The target was an ATP-binding protein from Streptomyces, possibly just one domain of it.

Target sequence: MPEMDIAEQVRTLLTTRFGVDPVSVTADATLRKLGVDSLALEELRLLIEDGLEVDLEDAELTPRNSFGQLLAAVHSAAA

Starting antibody Fv, with heavy (HC) and light (LC) chains each numbered sequentially: VH: EVQLVESGGGLVQPGGSLRLSCAASGFDFSEKNMNWVRQAPGKGLEWVGFIRRESLGSTTEYSTSVKGRFTISRDNSKNTLYLQMNSLRAEDTAVYYCARQESLGSLEFWGQGTLVTVSS VL: DIQMTQSPSSLSASVGDRVTITCRASSSVAWVHWYQQKPGKAPKLLIYDASNLQSGVPSRFSGSGSGTDYTLTISSLQPEDFATYYCQQGWSYPYTFGQGTKLEIK

The predicted pose of the binder on its target:
Amino acid sequence: MPEMDIAEQVRTLLTTRFGVDPVSVTADATLRKLGVDSLALEELRLLIEDGLEVDLEDAELTPRNSFGQLLAAVHSAAA
Amino acid sequence: EVQLVESGGGLVQPGGSLRLSCAASGFDFSEKNMNWVRQAPGKGLEWVGFIRRESLGSTTEYSTSVKGRFTISRDNSKNTLYLQMNSLRAEDTAVYYCARQESLGSLEFWGQGTLVTVSS
Amino acid sequence: DIQMTQSPSSLSASVGDRVTITCRASSSVAWVHWYQQKPGKAPKLLIYDASNLQSGVPSRFSGSGSGTDYTLTISSLQPEDFATYYCQQGWSYPYTFGQGTKLEIK
């Protein structure tokens, strides 16, 4: 598989699966402000883990975390 | 090289049970999601389900058509994927493929398939 | 469940023709893949994530699309392209395939 753009894939999950307005997805936007509550975050985590083949179990993500923090966790788990 | 070899297919009566095996080699089996996909004679492909890699707890997902009747399991010490099929129906007649999951839910490596025929 | 509907169900074409097969999802998806299957063989991955050509697949194959509408194009049909083609979404469980498009060479 060619190298994936993690940020674009996570943005696509947010906008297409969770209905988030693309212009709202900024590095500082919290997941909660984007409409991602704890249940939605658990679904998002699973989709990321299955699709991007990473393990986010130790990432300690909550809806208070920002999109940028989510990306950092995924990048770290992919390394 | 990646190899997947299914076995255990055969003729079975409606209501019966059968267990399929998929022997894997050439990759780290325990760290890949593994899928079953079936194809009825002359028909299209139907995803049966998958089992997640060991690091994600080997949890499973199933299609609605088989949920409650089929069970996917893995034995990572033997590099083997299993499909336990119970309460078989005529519509379960198909060639059953195992396939290794790649990124984004794509399926690059497939076995040759094993035929299951459910008929009285 | 996300239903993937392919169009057409079958078609005949001549060597050299441009062929387009479409796949429509019942709701917006990503992570759509295309497979080729020849009789008696397992499917072969051609295109992953809408538009990425799998290694070893000839460049006459291409894919595009987003949301609900996806296409596979063969720019200049060759005799070895006689096969059935499937789209598949890896976006939502259960994973689902289109019903297939049988391509016959005249």

All structures and binding outcomes here were computed, and none was measured in an assay.

The first mutant, HC R53H, replaced an arginine that hydrogen-bonded to the backbone of target Glu49 and Val54 and lay against Glu53. It was predicted to bind far more weakly than the starting design, which remained the reference. No reliable binding mode emerged. Histidine, shorter and mostly neutral, probably could not match arginine's reach or charge on this acidic surface.

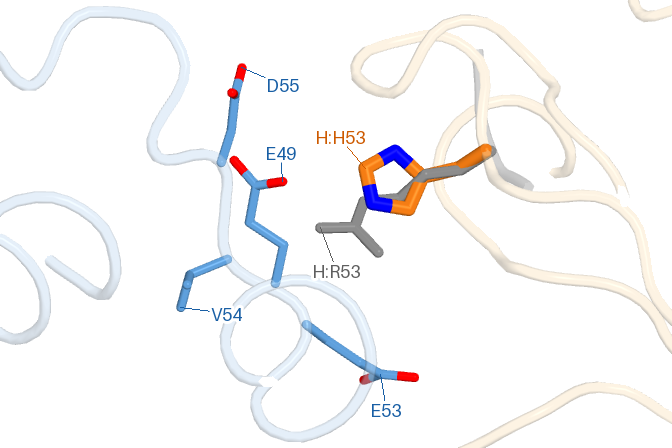
HC R53H beside target Glu49, Glu53, Val54 and Asp55, with the old side chain gray, the new one orange and target residues blue. The close-ups each come from a single predicted structure, whose polar contacts are dashed; the text follows the consensus of the predictions, so the two can differ.

In HC K32Y + HC F50K + LC W31T, HC Lys32 had formed a salt bridge with target Glu53, HC Phe50 had grazed Asp50, and LC Trp31 had hydrogen-bonded to Gln9 while covering Leu13 and Gly51. Computed binding went down sharply, leaving the complex poorly defined. Losing the broad indole ring was a plausible cause, though the mutations could not be separated.

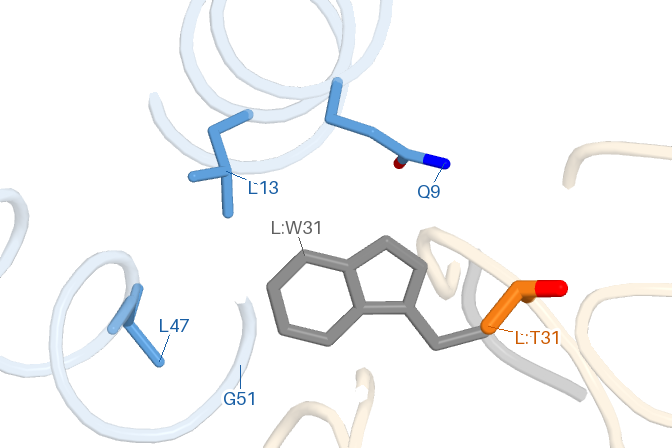
LC W31T laid onto the earlier pose, with target Gln9, Leu13, Leu47 and Gly51.

HC L56D + LC W91Y altered a leucine resting on target Glu49 and a tryptophan spanning Thr12, Leu13, Thr16 and Arg17. Predicted affinity was much lower, with no convincing pose. Aspartate may have been repelled by target Glu49, and tyrosine may have covered the helix less well.

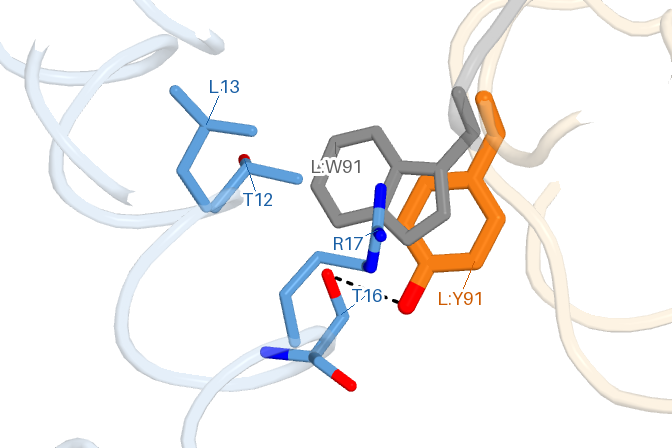
LC W91Y with target Thr12, Leu13, Thr16 and Arg17.

HC S103G + LC Y95P changed a serine hydrogen-bonded to target Glu53 through side chain and backbone, and a tyrosine without lasting target contact. The pair was expected to reduce affinity greatly and yielded no dependable pose. Either could have altered a loop's shape, with proline the more restrictive for the backbone.

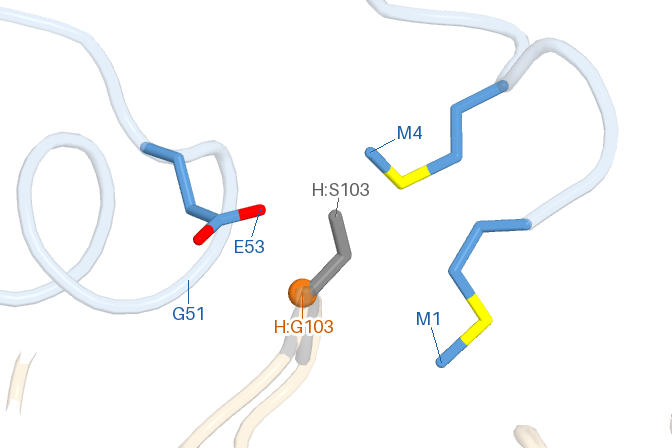
HC S103G laid onto the earlier pose, with target Met1, Met4, Gly51 and Glu53.

HC N33S + LC S92N replaced an asparagine hydrogen-bonded to target Asp50 and a serine that only brushed Arg17. This mutant was predicted to bind more tightly and became the reference. HC Ser33 made no persistent contact, whereas LC Asn92 hydrogen-bonded to target Arg17. The longer amide probably reached the arginine better, although either mutation may have contributed.

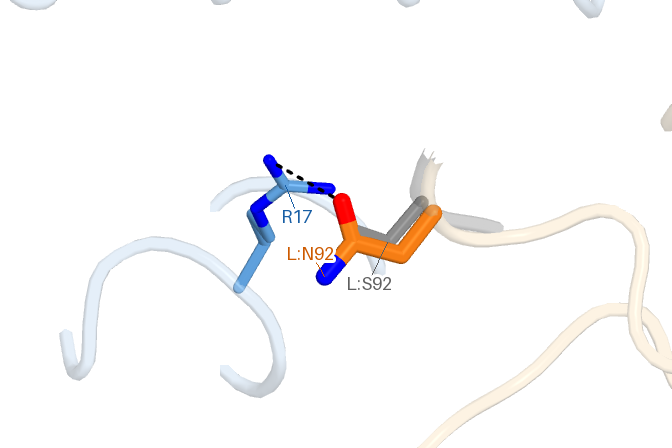
LC S92N with target Arg17.

HC S106F enlarged a serine that had lightly touched target Met1. Computed binding went down steeply. The ring settled against target Pro2, but HC Arg52 lost contact with Leu46, and hydrogen bonds from HC Arg53 to Glu49 and HC Ser103 to Glu53 disappeared. In this background, the added bulk apparently shifted the heavy chain's fit.

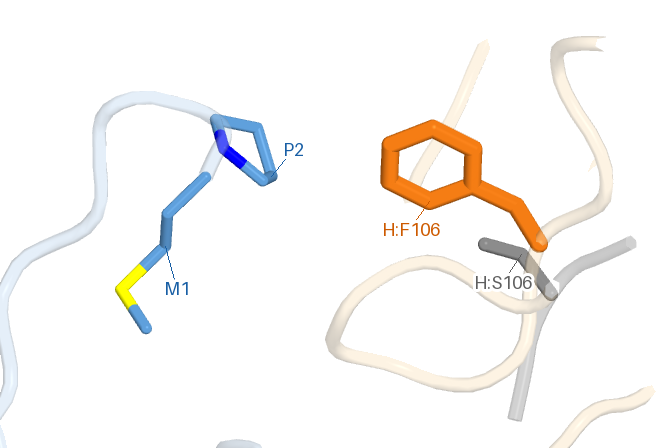
HC S106F with target Met1 and Pro2.

LC A30G removed a methyl group that had skimmed target Thr12. Predicted affinity was lower, and the reference stood. Glycine made no regular contact, and its flexibility may also have loosened the loop carrying LC Trp31.

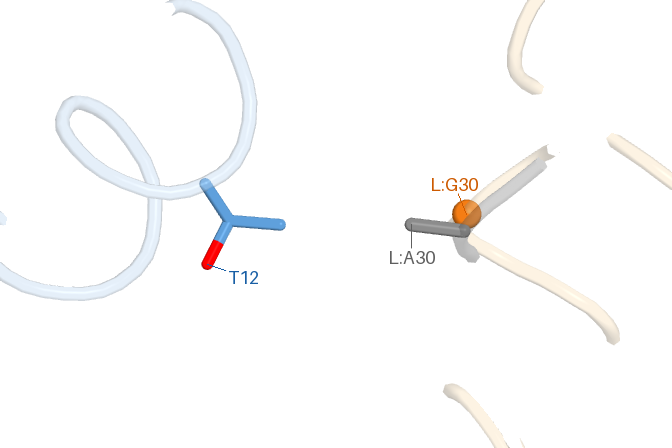
LC A30G with target Thr12.

HC F50H + HC S103G changed the phenylalanine grazing target Asp50 and the serine hydrogen-bonded to Glu53. Computed binding went up, and both mutations entered the reference. HC His50 had no stable contact, and HC Gly103 only skirted target Gly51 and Glu53. Target Glu53 lost its salt bridge to HC Lys32 but gained hydrogen bonds from HC Ser33, Gln101 and, at its backbone, Arg53. Glycine may have made room for this rearrangement. Its earlier pairing with LC Y95P now pointed toward the proline, though the backgrounds differed.

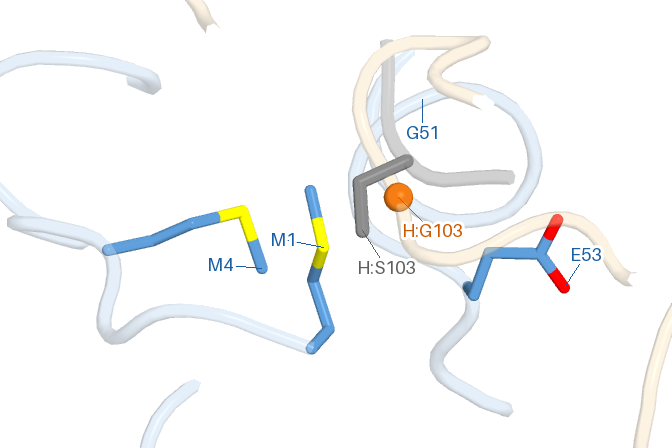
HC S103G with target Met1, Met4, Gly51 and Glu53.

In HC E102D + LC W31V + LC D49T, HC Glu102 had hydrogen-bonded to the backbone of target Met1, and both LC residues to Gln9, with the tryptophan also covering Leu13 and Gly51. The mutant was predicted to bind much more weakly and could not be placed reliably. Shortening these side chains probably left target Gln9 and its neighbors without close partners.

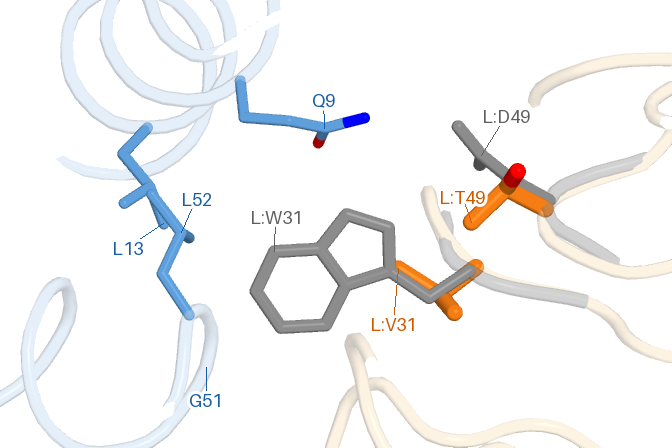
LC W31V + LC D49T laid onto the earlier pose, with target Gln9, Leu13, Gly51 and Leu52.

LC W31Y + LC W91F exchanged the tryptophans lying along the target helix from Gln9 to Arg17 for other aromatics. A large drop in predicted affinity followed, with no credible pose. Aromatic character alone seemed insufficient, suggesting that at least one site needed the indole's size or shape.

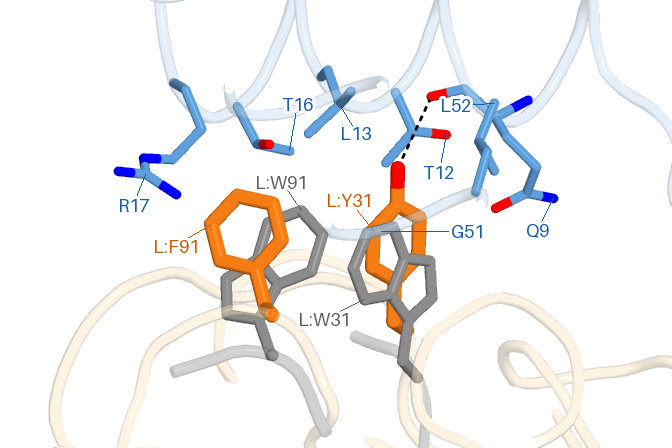
LC W31Y + LC W91F with target Gln9, Thr12, Leu13, Thr16, Arg17 and Gly51.

HC E31K reversed the charge of a residue with no sustained target contact. It was expected to enhance affinity and was carried forward. The lysine only marginally approached target Glu53, so the likely benefit was longer-range attraction to an acidic surface. Nearby, HC Arg53 regained its hydrogen bond to target Glu49 and HC Ser33 added a backbone bond to Glu53, which lost bonds from HC Arg53 and Gln101.

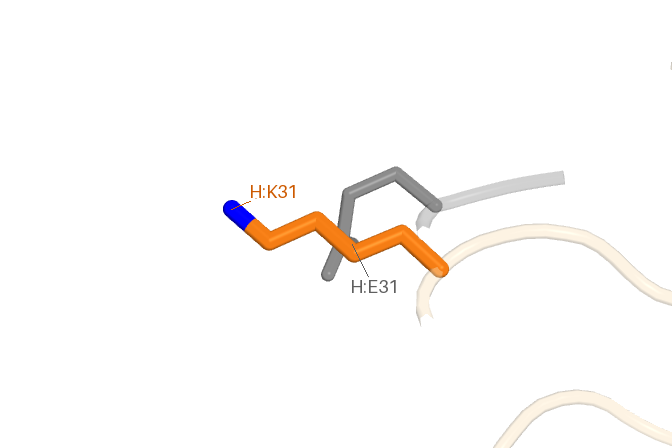
HC E31K, with no target residue near enough to be drawn.

HC G103N + LC D49N + LC N92F replaced the glycine skirting target Pro2 and Gly51 to Glu53, the aspartate hydrogen-bonded to Gln9, and the asparagine hydrogen-bonded to Arg17. Computed binding went down. HC Asn103 pressed against target Met4 and Glu53, and HC Ser33 lost its bonds to Glu53. LC Asn49 merely grazed target Gln9, while LC Phe92 leaned on Arg17. The added packing apparently did not repay the lost hydrogen bonds.

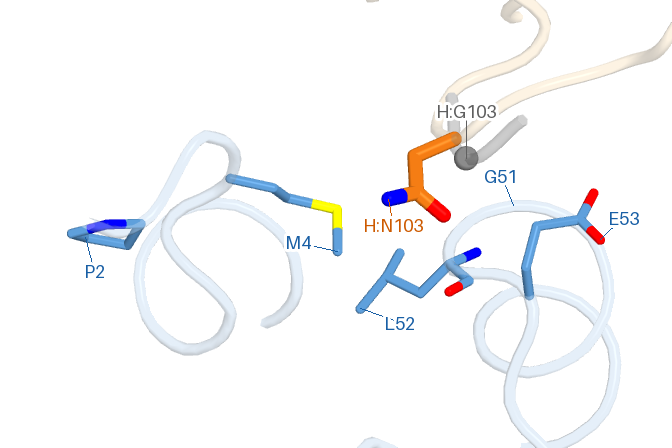
HC G103N with target Pro2, Met4, Gly51, Leu52 and Glu53.

In HC S55H + HC S106F + LC A30S, HC Ser55 had hydrogen-bonded to target Asp55, HC Ser106 had brushed Pro2, and LC Ala30 by then had no consistent contact. Predicted affinity was higher, making this the reference. HC His55 hydrogen-bonded to target Glu49 and lay against Asp55 and Glu57, plausibly a good use of a larger polar ring. LC Ser30 grazed target Thr12. HC Phe106 again met target Pro2, now without the earlier contact losses, so its effect seemed to depend on the surrounding sequence.

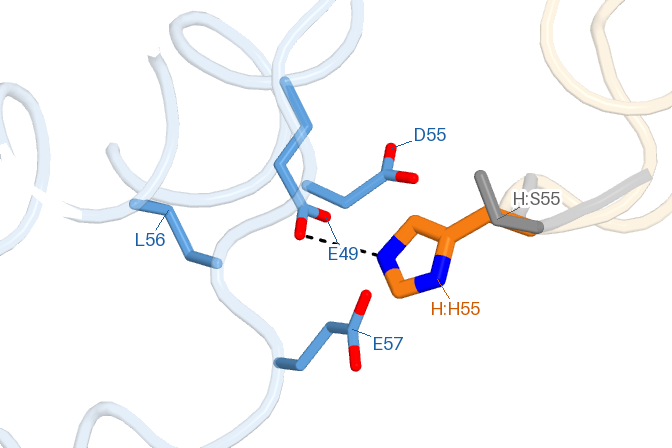
HC S55H with target Glu49, Asp55, Leu56 and Glu57.

HC R52F + HC L56W + LC W91K altered the arginine salt-bridged to target Asp50, the leucine against Glu49 and Asp50, and the tryptophan over Thr12 to Arg17. Binding was predicted to be far weaker, and no trustworthy pose remained. Removing a salt bridge, adding bulk and bringing lysine near target Arg17 could each have contributed.

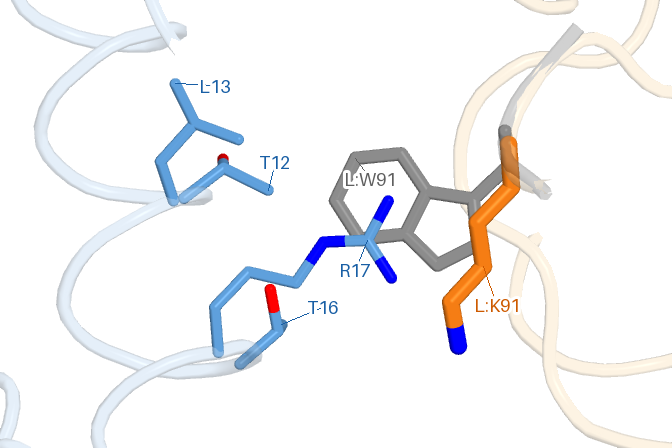
LC W91K laid onto the earlier pose, with target Thr12, Leu13, Thr16 and Arg17.

HC S33A changed a serine hydrogen-bonded to target Glu53 through hydroxyl and backbone. Predicted affinity was essentially unchanged, and the reference kept serine. Alanine made no lasting contact, and the salt bridge to target Glu53 passed from HC Arg53 to HC Lys32. That exchange suggested the glutamate could accept alternative partners.

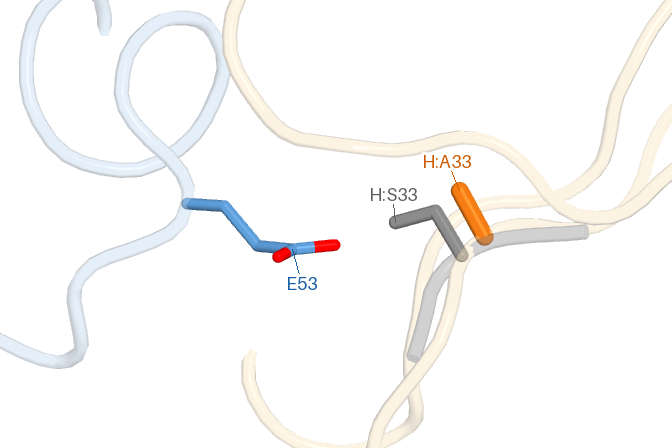
HC S33A with target Glu53.

HC H55S + HC G103T + LC N92D replaced the histidine contacting target Glu49, Asp55 and Glu57, the glycine near Gly51 to Glu53, and the asparagine bonded to Arg17. Together they were expected to reduce affinity. HC Ser55 returned to target Asp55, HC Thr103 contacted Met1, Pro2 and Met4 and hydrogen-bonded to the Leu52 backbone, and LC Asp92 formed a salt bridge with Arg17. Losing the histidine may have outweighed these gains, but the contacts did not settle the cause.

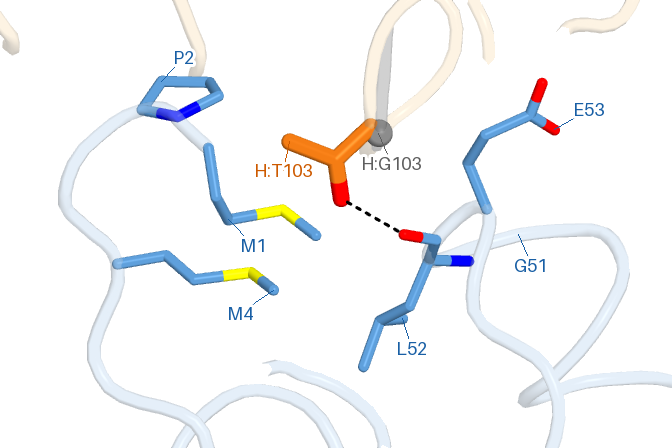
HC G103T with target Met1, Pro2, Met4, Gly51, Leu52 and Glu53.

HC S33R + HC R53Y changed the serine bonded to target Glu53 and the arginine that bridged Glu53 and Asp55 while bonding to the Glu49 and Val54 backbone. Computed binding fell a long way. HC Arg33 formed salt bridges with target Asp50 and Glu53, but HC Tyr53 only bonded to the Glu53 backbone, and HC Arg52 and Leu56 lost their packing against Asp50. As with HC R53H, a ring seemed a poor substitute for arginine, and positive charge nearby did not compensate.

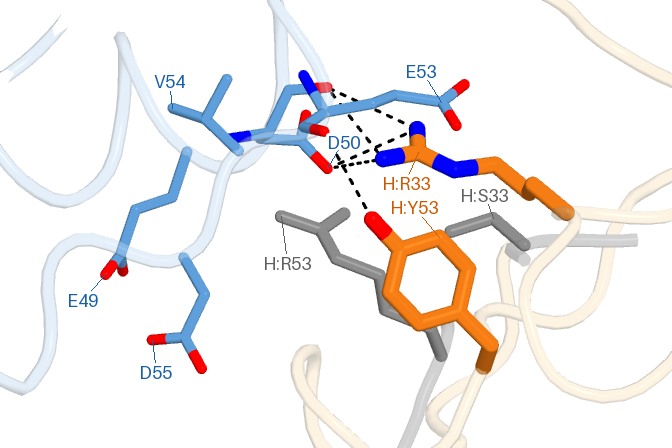
HC S33R + HC R53Y with target Glu49, Asp50, Glu53, Val54 and Asp55.

HC Q101R + HC G103T enlarged residues that had only light contacts, the glutamine with target Asp50 and Glu53 and the glycine with Pro2, Met4 and Gly51 to Glu53. Computed binding stayed about level, and neither mutation was kept. HC Arg101 bridged to target Glu53 and hydrogen-bonded to the Asp50 and Gly51 backbone, while HC Thr103 again bonded to the Leu52 backbone. The cost of burying polar groups may have offset these contacts.

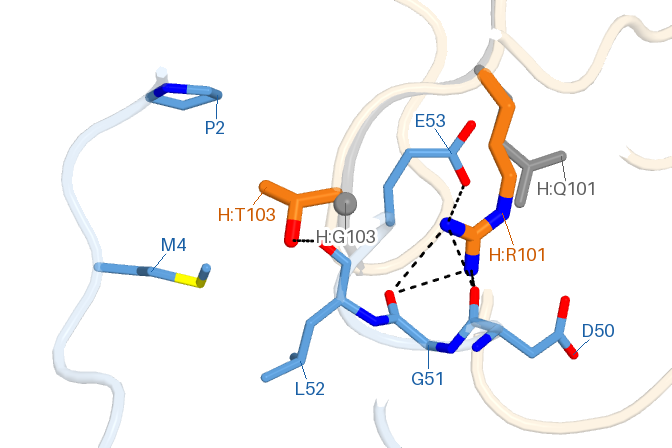
HC Q101R + HC G103T with target Pro2, Met4, Asp50, Gly51, Leu52 and Glu53.

The best design carried HC E31K + N33S + F50H + S55H + S103G + S106F and LC A30S + S92N. It was predicted to bind far more tightly than the start, with a confidently modelled interface.

Final sequence: VH: EVQLVESGGGLVQPGGSLRLSCAASGFDFSKKSMNWVRQAPGKGLEWVGHIRREHLGSTTEYSTSVKGRFTISRDNSKNTLYLQMNSLRAEDTAVYYCARQEGLGFLEFWGQGTLVTVSS VL: DIQMTQSPSSLSASVGDRVTITCRASSSVSWVHWYQQKPGKAPKLLIYDASNLQSGVPSRFSGSGSGTDYTLTISSLQPEDFATYYCQQGWNYPYTFGQGTKLEIK

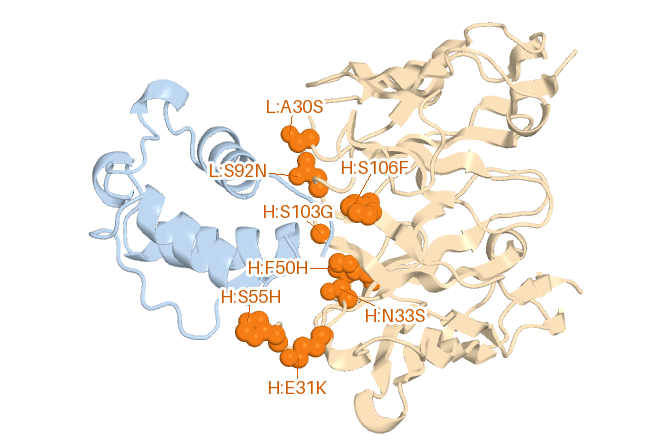
The final complex, with the target pale blue, the binder pale orange and side chains that differ from the start as orange spheres.

The predictions favored positive and hydrogen-bonding side chains facing the target's acidic stretch from Glu49 to Glu57. HC Arg53 had the clearest support. HC Arg52 paired with target Asp50, HC His55 and Leu56 met Glu49, and HC Lys31 supplied peripheral charge. Serine or alanine served at HC 33, and glycine suited HC 103, where enlarged side chains never accompanied a predicted gain.

Along the target helix from Gln9 to Arg17, the predictions favored tryptophans at LC 31 and 91, although neither was mutated alone, with LC Asp49 bonding to Gln9 and LC Asn92 to Arg17. HC Leu104, against target Met4, Gln9 and Gly51, and LC Tyr93, bonded to Asp50, also carried the interface but went untested.

They argued against rings at HC 53, glycine at LC 30, smaller replacements for the tryptophans and, less certainly, proline at LC 95 or added acid near the target's carboxylates. HC Phe106 was tolerated only alongside other changes. Extra contacts did not reliably raise predicted affinity, especially when they displaced existing hydrogen bonds.